# A nanobody interface on an archaeal GIY-YIG nuclease family protein

A histidine on one of the target's helices marked the middle of the site, with a tyrosine-bearing strand and the C-terminal tail nearby. The target was an archaeal GIY-YIG nuclease family protein, possibly a single domain of it, and the binder was a nanobody of 114 residues.

Target sequence: MSEKKQKVERNYFRYTLKRGNKIVYFGITNNLKRRVSEHKQVGLKFTSMSKIGPAVSRQSALNWERSSKKKYKKSHKGELPEYSNR

Starting nanobody: QVQLVETGGGLVQPGGSLRLSCTASGFTVRSFDMTWYRQAPGKQRELVAVIYSGVSRGNYTDSVRGRFTISRDNTKNMVYLQMNSLKPEDTAVYYCNVWDSDSWGQGTQVTVSS

In silico complex, binder last:
């Protein structure tokens, strides 16, 4: 429980990585430029990163990520995107 | 509150092996992308490996691919870095973390020297 009732910081971006039109990863980050570089450094193959709306709170971004993965699984025979799947 | 404790570092000869451990508290490692970073004296902290949420396979930078293996034990809430074929350039303090977290542990020193 937070003991301080301060304005919730909205500094997280929701994004997808795509190869062509195929989503290969759902992610959140507080630094899009650094995160794109890090994905490339660890060998992920993608053609674009798409930001989803404006920056939001960390918790809102986490909720979006969970919901997006759940929806993806329902439409893809229980599979997650390539880089979120085994 | 998020806490991360790195252990397992030490002094090892070139070609040797070490296994680093990361004990996490305040969150469940299963639910997050977990990383190892390292920082050598006078250099910026650099990404070494990531294990994405929901995935058992790790991803690695070119400098460590084939030599290092990141893994996670969801039962113990731990993350590991198995380091093989160690080289002097692997000398650094190693940190585990949730990706984009500002809650760093003290790290664990790895020194590779004859």
């Amino acid at each position: 429980m937070s003991e301080k009732k301060q304005k919730v910081e909205r500094n997280y971006f929701r994004y997808t990585l795509k190869r062509g039109n195929k989503i290969v990863y759902f992610g959140i980050t507080n630094n899009l430029k650094r995160r794109v570089s890090e994905h490339k450094q660890v060998g992920l193959k993608f053609t674009s990163m798409s930001k989803i709306g404006p920056a939001v709170s960390r918790q809102s971004a986490l909720n979006w990520e969970r919901s997006s993965k759940k929806k993806y699984k329902k439409s893809h025979k229980g599979e997650l995107p390539e880089y979120s799947n085994r | 509150q998020v806490q991360l404790v790195e252990t397992g570092g030490g002094l090892v000869q070139p070609g040797g092996s070490l296994r680093l451990s990361c004990t996490a508290s305040g969150f469940t490692v299963r639910s997050f992308d977990m990383t190892w970073y390292r920082q050598a004296p006078g250099k910026q902290r650099e990404l070494v490996a990531v294990i994405y949420s929901g995935v058992s396979r790790g991803n690695y930078t070119d400098s460590v691919r084939g030599r290092f293996t990141i893994s996670r034990d969801n039962t113990k809430n731990m993350v590991y870095l198995q380091m093989n074929s160690l080289k002097p350039e692997d000398t650094a303090v190693y940190y585990c973390n949730v990706w984009d977290s500002d809650s760093w542990g003290q790290g664990t020193q790895v020194t590779v020297s004859s």

All structures and effects on binding were computed, and none was measured. Residues are numbered sequentially along each chain, without an antibody numbering scheme. Every replacement was made in the binder, and each trial was compared with the working design, the best one up to that point.

## The surface around the target's Y25 and H39

The first trial combined D33V in CDR1 with Y52L in CDR2. D33 had hydrogen-bonded to the target's Y25, while Y52 lay against the target's Y25, H39 and L44 and hydrogen-bonded to H39, the central histidine. Our model estimated that the pair greatly diminished binding. No reliable complex emerged. Neither new side chain can form hydrogen bonds, a plausible cause, though their effects could not be separated.

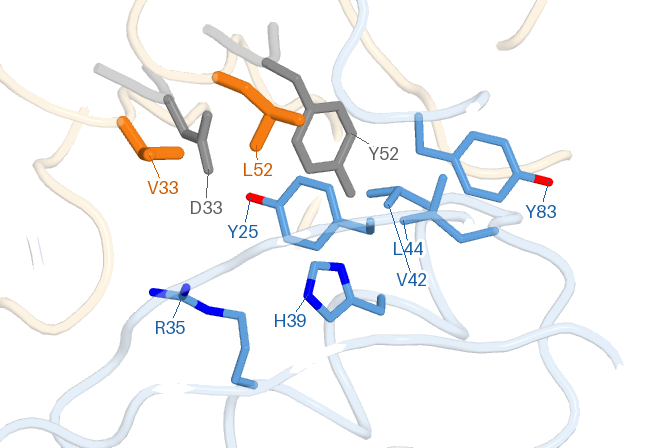
Y52L and D33V near the target's Y25, H39 and L44, with old side chains in gray, new ones in orange and target residues in blue. Here and below, any dashes link polar atoms that lie close in one sampled model; the discussion ignores those that don't recur across predictions.

D33E lengthened the acid that bonded to the target's Y25 by one carbon. Placed in the working design, it was predicted to be unfavorable to binding. E33 kept that bond and added a salt bridge to the target's R35, but the binder's Y52 stopped packing on H39 and its W99 lost the target's E38. The longer side chain probably unsettled its aromatic neighbors.

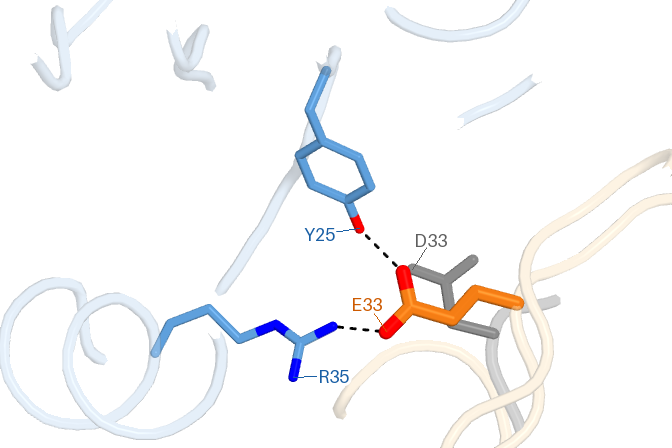
D33E with the target's Y25 and R35.

## CDR2 and the loops on either side

R57I and N59L both lay in CDR2. R57 had only grazed the target's R86, whereas N59 rested on the target's V42 and hydrogen-bonded to its backbone. According to the prediction, the variant bound better, and it became the working design. I57 had no lasting contact, but L59 covered both V42 and L44 of the target. Leucine plausibly suited this nonpolar patch, although removing a positive charge near R86 may also have helped.

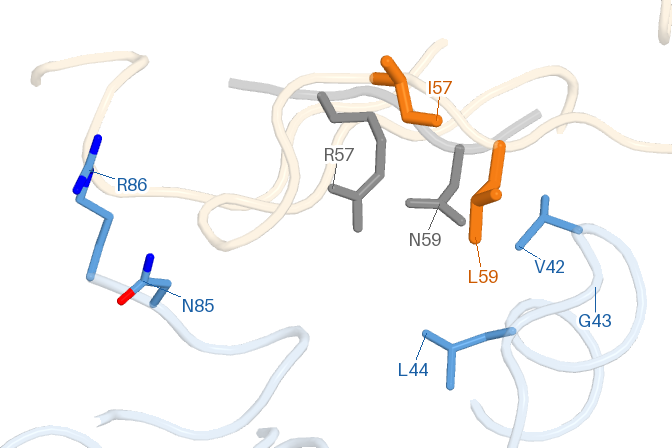
N59L and R57I with the target's V42, L44 and R86.

The next trial paired R30H in CDR1 with G54D in CDR2. R30 had pressed against the target's R86 despite their like charges, and G54 only brushed the target's tail from E82 to N85. Our model estimated that these replacements weakened binding. H30 held no steady contact, while D54 packed on the target's S84, N85 and R86 and bonded to R86 through its backbone. Losing either the packing at position 30 or the flexibility of glycine may have outweighed these additions.

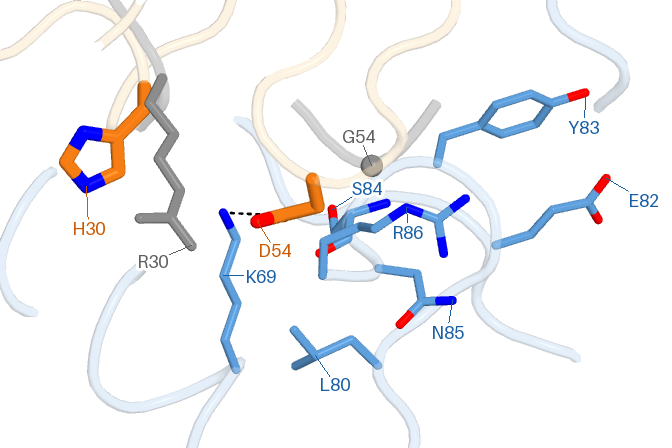
G54D and R30H beside the target's S84, N85 and R86.

R30Y, another replacement of the arginine beside the target's R86, came with D100Q in CDR3. In the working design, D100 now touched the target's I28, formed a salt bridge with R58 and made a backbone hydrogen bond to Y12. The pair appeared favorable to predicted binding, and both were carried forward. Y30 packed on R86 without charge repulsion. Q100 lay against the target's I28 and L62, hydrogen-bonded to E65 and made a backbone bond to R58. Elsewhere, the binder's S53 gained a backbone-to-backbone bond with the target's N85, while W99 lost E38. A neutral amide may suit this mixed nonpolar and charged surface better than an acid, but either replacement could have supplied the gain.

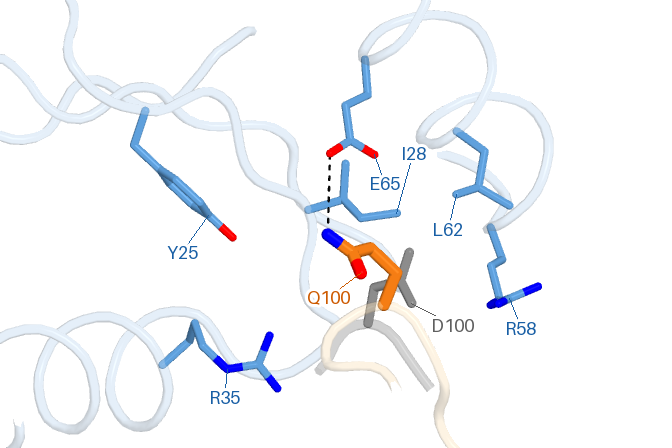
D100Q with the target's I28, R58, L62 and E65.

## The center of CDR2 and the target's tail

S31F and G54I enlarged two small residues: S31 of CDR1 had skimmed the target's R86, and G54 its N85 and R86. According to the prediction, this variant bound far worse than the working design. F31 still hardly reached R86. I54 packed on N85 and R86, but the binder's Y30 lost R86 and its Y52 lost the target's H39. Bulk beside the tail may have pushed established contacts apart.

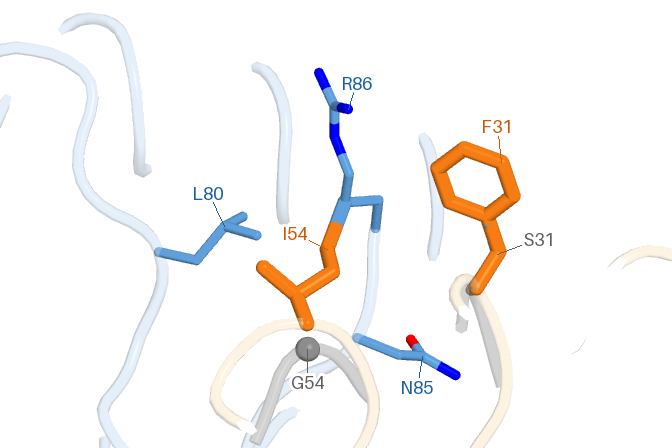
G54I and S31F near the target's N85 and R86.

Y52D and S53N changed adjacent CDR2 residues. Y52 by now contacted the target's Y83 as well as Y25, H39 and L44, and S53 held the backbone bond to N85. Our model estimated a large loss of binding. It could not place the variant with confidence. Aspartate is probably too short and polar to fill the ring's place, though a contribution from S53N could not be excluded.

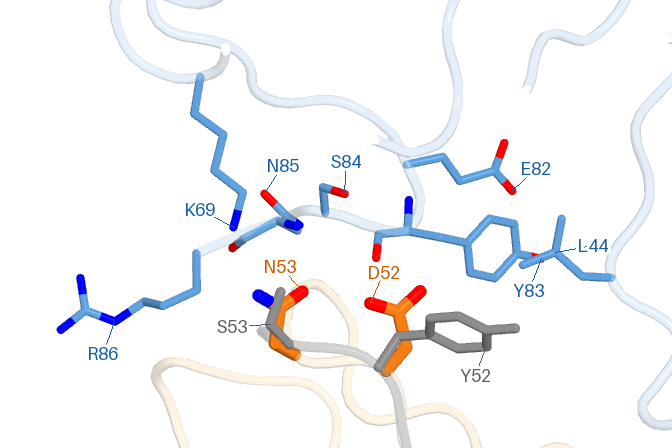
Y52D and S53N near the target's L44, Y83 and N85, with the variant laid onto the earlier design's pose.

G54Y was tested with S101D in CDR3. G54 had only slight contact with the target's N85 and R86, as did S101 with its Y12 and R58. In the prediction, the combination was strongly unfavorable to binding. Y54 merely grazed the target's K69, L80 and R86, and D101 found no stable partner. The binder's Y30 lost R86 and its S53 lost the bond to N85, suggesting a disturbed fit along the tail.

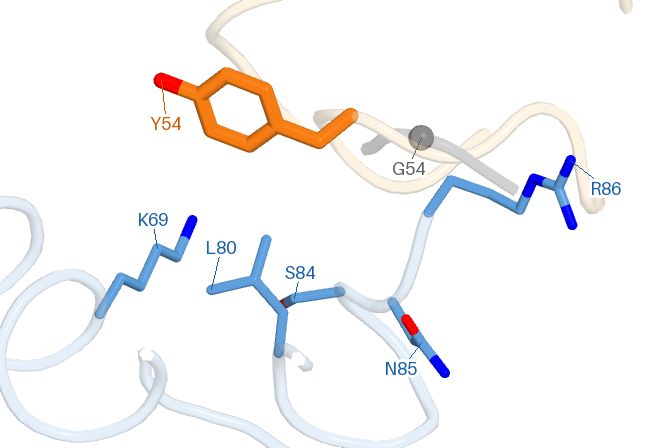
G54Y with the target's K69, L80, N85 and R86.

G54Y was then made alone, again replacing the glycine beside the target's N85 and R86. According to the prediction, this variant also bound far worse, so S101D was not needed for a large loss. Y54 packed on both tail residues, yet the binder's S53 lost its bond to N85 and its Y52 no longer packed on H39. Glycine probably allowed a close approach or backbone shape that larger residues could not match.

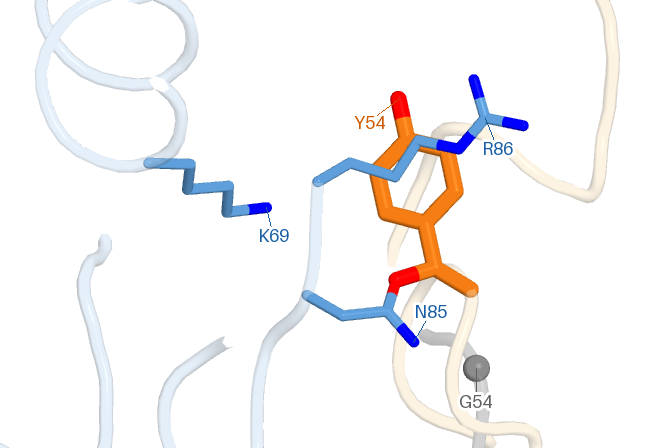
G54Y with the target's K69, N85 and R86.

Y52R put a flexible, charged chain in place of the ring that contacted the target's Y25, H39, L44 and Y83. Our model estimated that it sharply reduced binding. R52 retained only Y83, packing on it and bonding to its backbone. The binder's D33 also lost the target's Y25, and its V50 lost V42. As the leucine and aspartate variants had hinted, the site seemed to need a broad ring with a hydrogen-bonding tip.

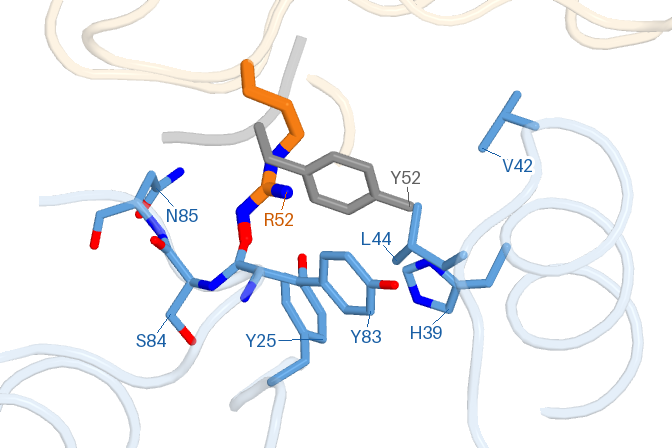
Y52R with the target's Y25, H39, L44 and Y83.

V50T exchanged a methyl for a hydroxyl on the CDR2 residue that rested against the target's V42. Despite the similar shape, it was predicted to be very unfavorable to binding. T50 scarcely met V42, the binder's S53 lost its bond to N85, and its W99 lost packing on H39. A polar group was probably costly against this nonpolar surface.

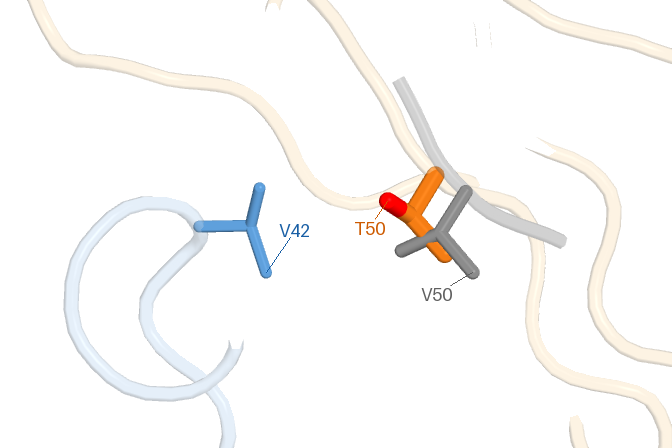
V50T with the target's V42.

## The edges of the site, from the target's L62 to its L44

F32W enlarged a CDR1 ring that had touched the target's L62 at the start but no longer had a steady contact. According to the prediction, the variant bound better, and it was adopted as the working design. W32 packed on L62, although the binder's W99 gave up a backbone bond to the target's R35. The larger indole apparently spanned a gap that phenylalanine no longer bridged.

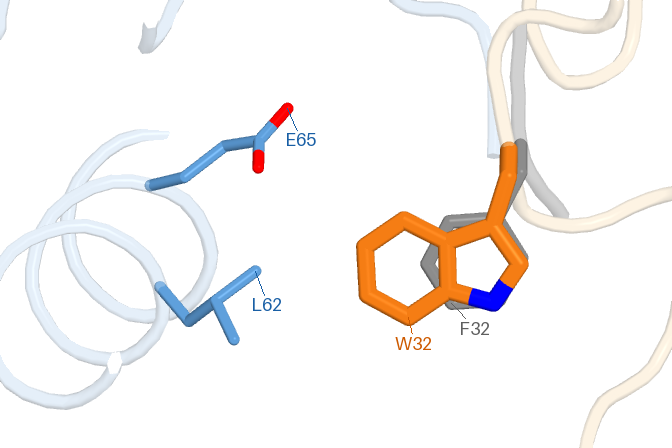
F32W with the target's L62 and E65.

G54R returned to the glycine that lightly touched the target's N85 and R86. Our model estimated that it diminished binding. R54 packed on both and hydrogen-bonded to the backbone of N85, but the binder's S53 lost its own bond there and its Y30 lost R86. Acidic, aliphatic, aromatic and basic residues at position 54 had now all accompanied predicted losses, which pointed to size or backbone geometry more than charge.

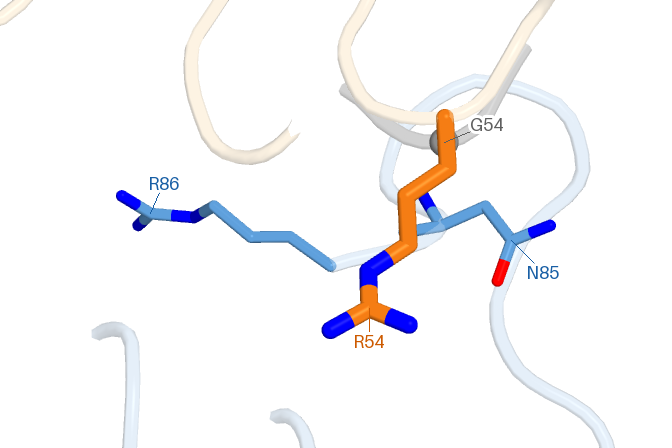
G54R with the target's N85 and R86.

L59W enlarged the leucine covering the target's V42 and L44. In the working design it seemed highly unfavorable to predicted binding. No dependable pose was found, so no contacts could explain the loss, but tryptophan may simply have been too bulky for the patch.

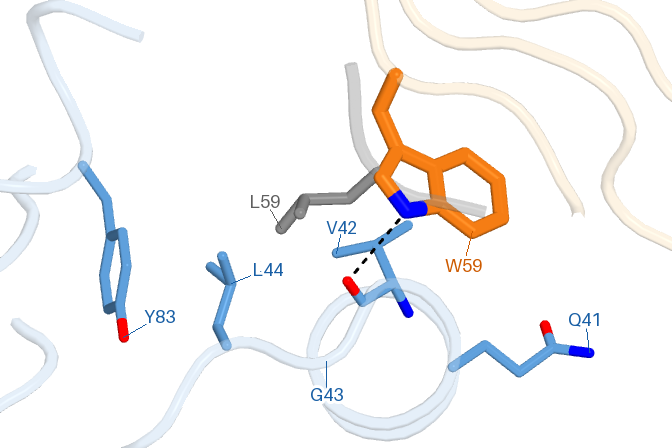
L59W near the target's V42, G43 and L44.

L59N and Q100D restored two starting residues. L59 had covered the target's V42 and L44, while Q100 packed on its I28 and L62 and made a backbone bond to R58. According to the prediction, the variant bound far worse. N59 reached only V42, D100 turned to a salt bridge with the target's R35, and the binder's Y52 lost its bond to H39. At least one of L59 and Q100 therefore seemed to matter in its own right.

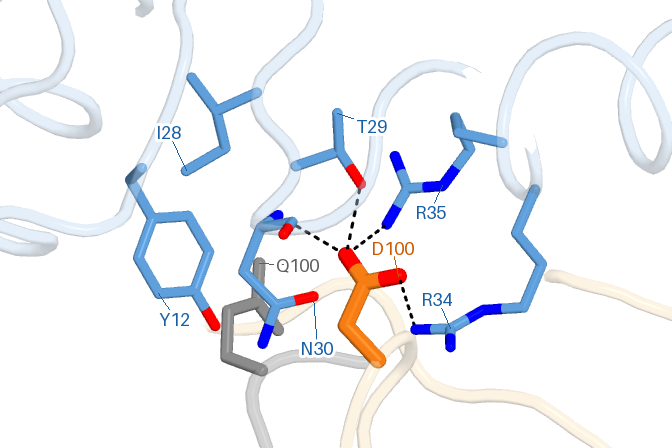
Q100D near the target's I28, R34 and R35, with the old binder laid onto the new pose.

## CDR3, CDR1 and their neighbors

Q100F replaced the glutamine lying on the target's I28 and L62 and bonding through its backbone to R58. Our model estimated that it lowered binding. F100 kept L62 and made backbone bonds to the target's Y12 and R58, but no longer packed on I28. Glutamine's slim, neutral but polar chain may fit here better than either a rigid ring or a short acid.

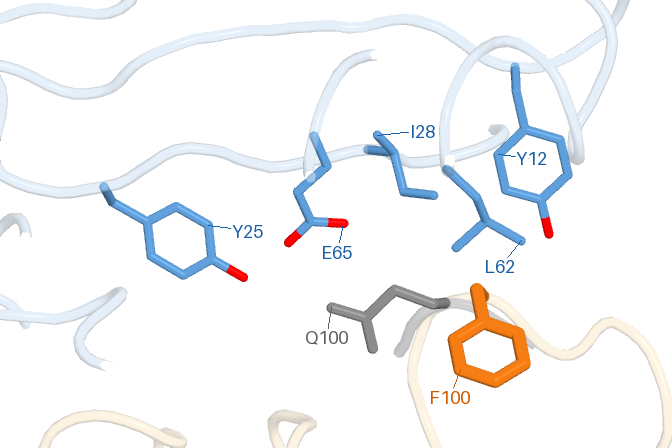
Q100F with the target's Y12, I28, L62 and E65.

S53W was combined with W99E in CDR3. S53 had made the backbone bond to the target's N85, and W99 had packed on its R35 and H39. The pair was predicted to be strongly unfavorable to binding. The binder shifted: W53 lay against the target's K69, K73 and L80, while E99 sat on L62, near the like charge of E65. The binder's Y52 also lost its bond to H39. Removing a central ring or crowding the tail could each have caused the move.

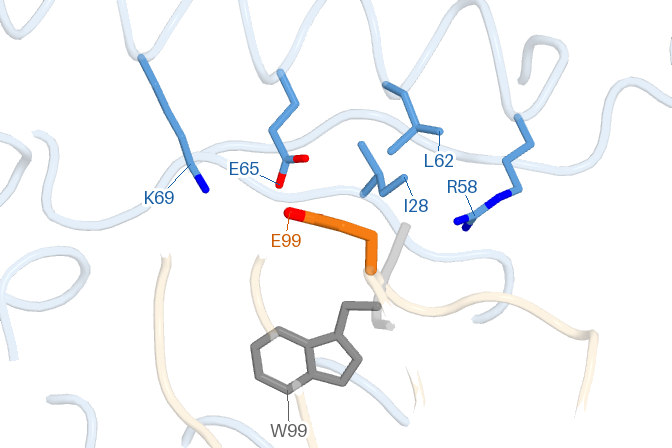
W99E near the target's R58, L62 and E65, with the old binder laid onto the new pose.

S31E placed an acid where serine had skimmed the target's R86. According to the prediction, the variant bound about as well as the working design, which was retained. E31 only brushed the target's K69 and R86, and was probably too peripheral to profit from their opposite charge.

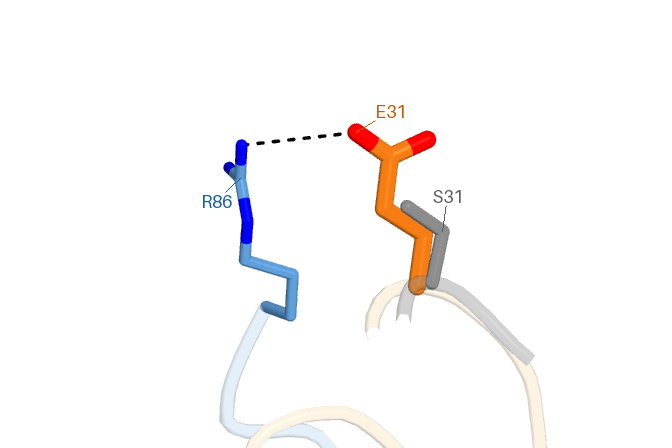
S31E with the target's R86.

S31R changed the same serine near the target's R86, and L59V shortened the leucine on its V42 and L44. Our model estimated that together they diminished binding. R31 hardly touched R86, and V59 kept V42 but lost L44. The binder's Y30 gained a hydrogen bond to R86, without rescuing the variant. Valine's shorter reach was a likely cause, although the added positive charge may have contributed.

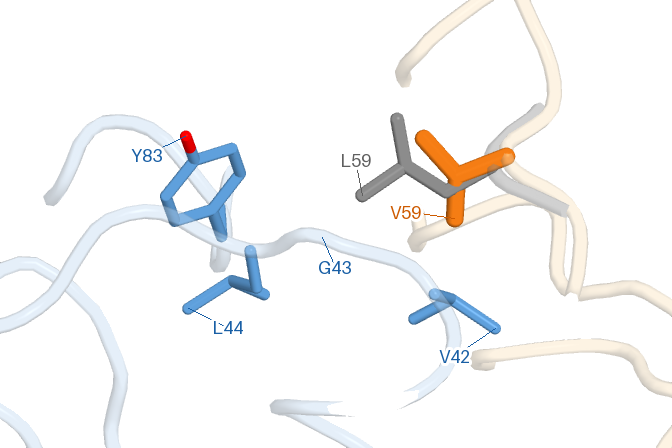
L59V with the target's V42 and L44.

## What the target favors

The best design overall came from the F32W trial and carried R30Y, F32W, R57I, N59L and D100Q. It was predicted to bind far better than the starting nanobody, with a confidently modelled interface.

Final sequence: QVQLVETGGGLVQPGGSLRLSCTASGFTVYSWDMTWYRQAPGKQRELVAVIYSGVSIGLYTDSVRGRFTISRDNTKNMVYLQMNSLKPEDTAVYYCNVWQSDSWGQGTQVTVSS

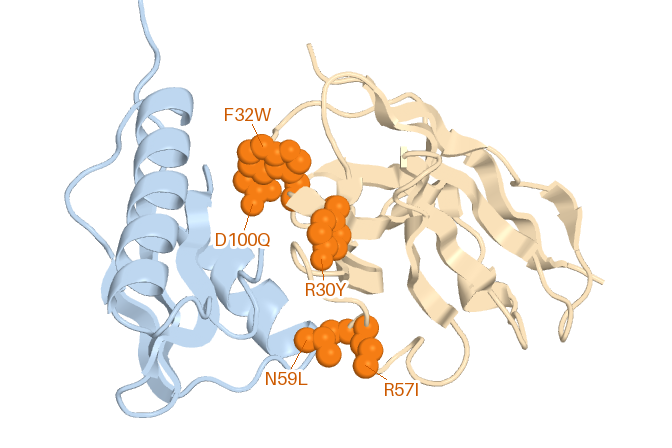
The final complex, with the target in pale blue, the binder in pale orange and side chains that differ from the start as orange spheres.

At the center, the predictions favored the binder's Y52 against the target's Y25, H39, L44 and Y83, with the short acid D33 bonded to Y25. The binder's W99 covered the target's R35 and H39, though it was never replaced alone. The target's V42 and L44 favored moderately sized nonpolar partners, valine at binder position 50 and leucine at 59. The binder's framework residues Y37, L47 and T61 contacted the target's E38, V42 and Q41, respectively, but went untested.

At the edges, the predictions favored the binder's W32 on the target's L62 and a neutral Q100 on I28 and L62. Along the tail, they favored keeping the binder's S53 and G54, with Y30 against the target's R86, although the benefit of Y30, like that of I57, was never isolated.

The predictions argued against any side chain at binder position 54, a hydroxyl at 50, a longer acid at 33, removal of the ring at 52, and bulky rings at 59 or 100. A new salt bridge or hydrogen bond was seldom enough to improve predicted binding when it came at the expense of the fit around the target's H39 and tail.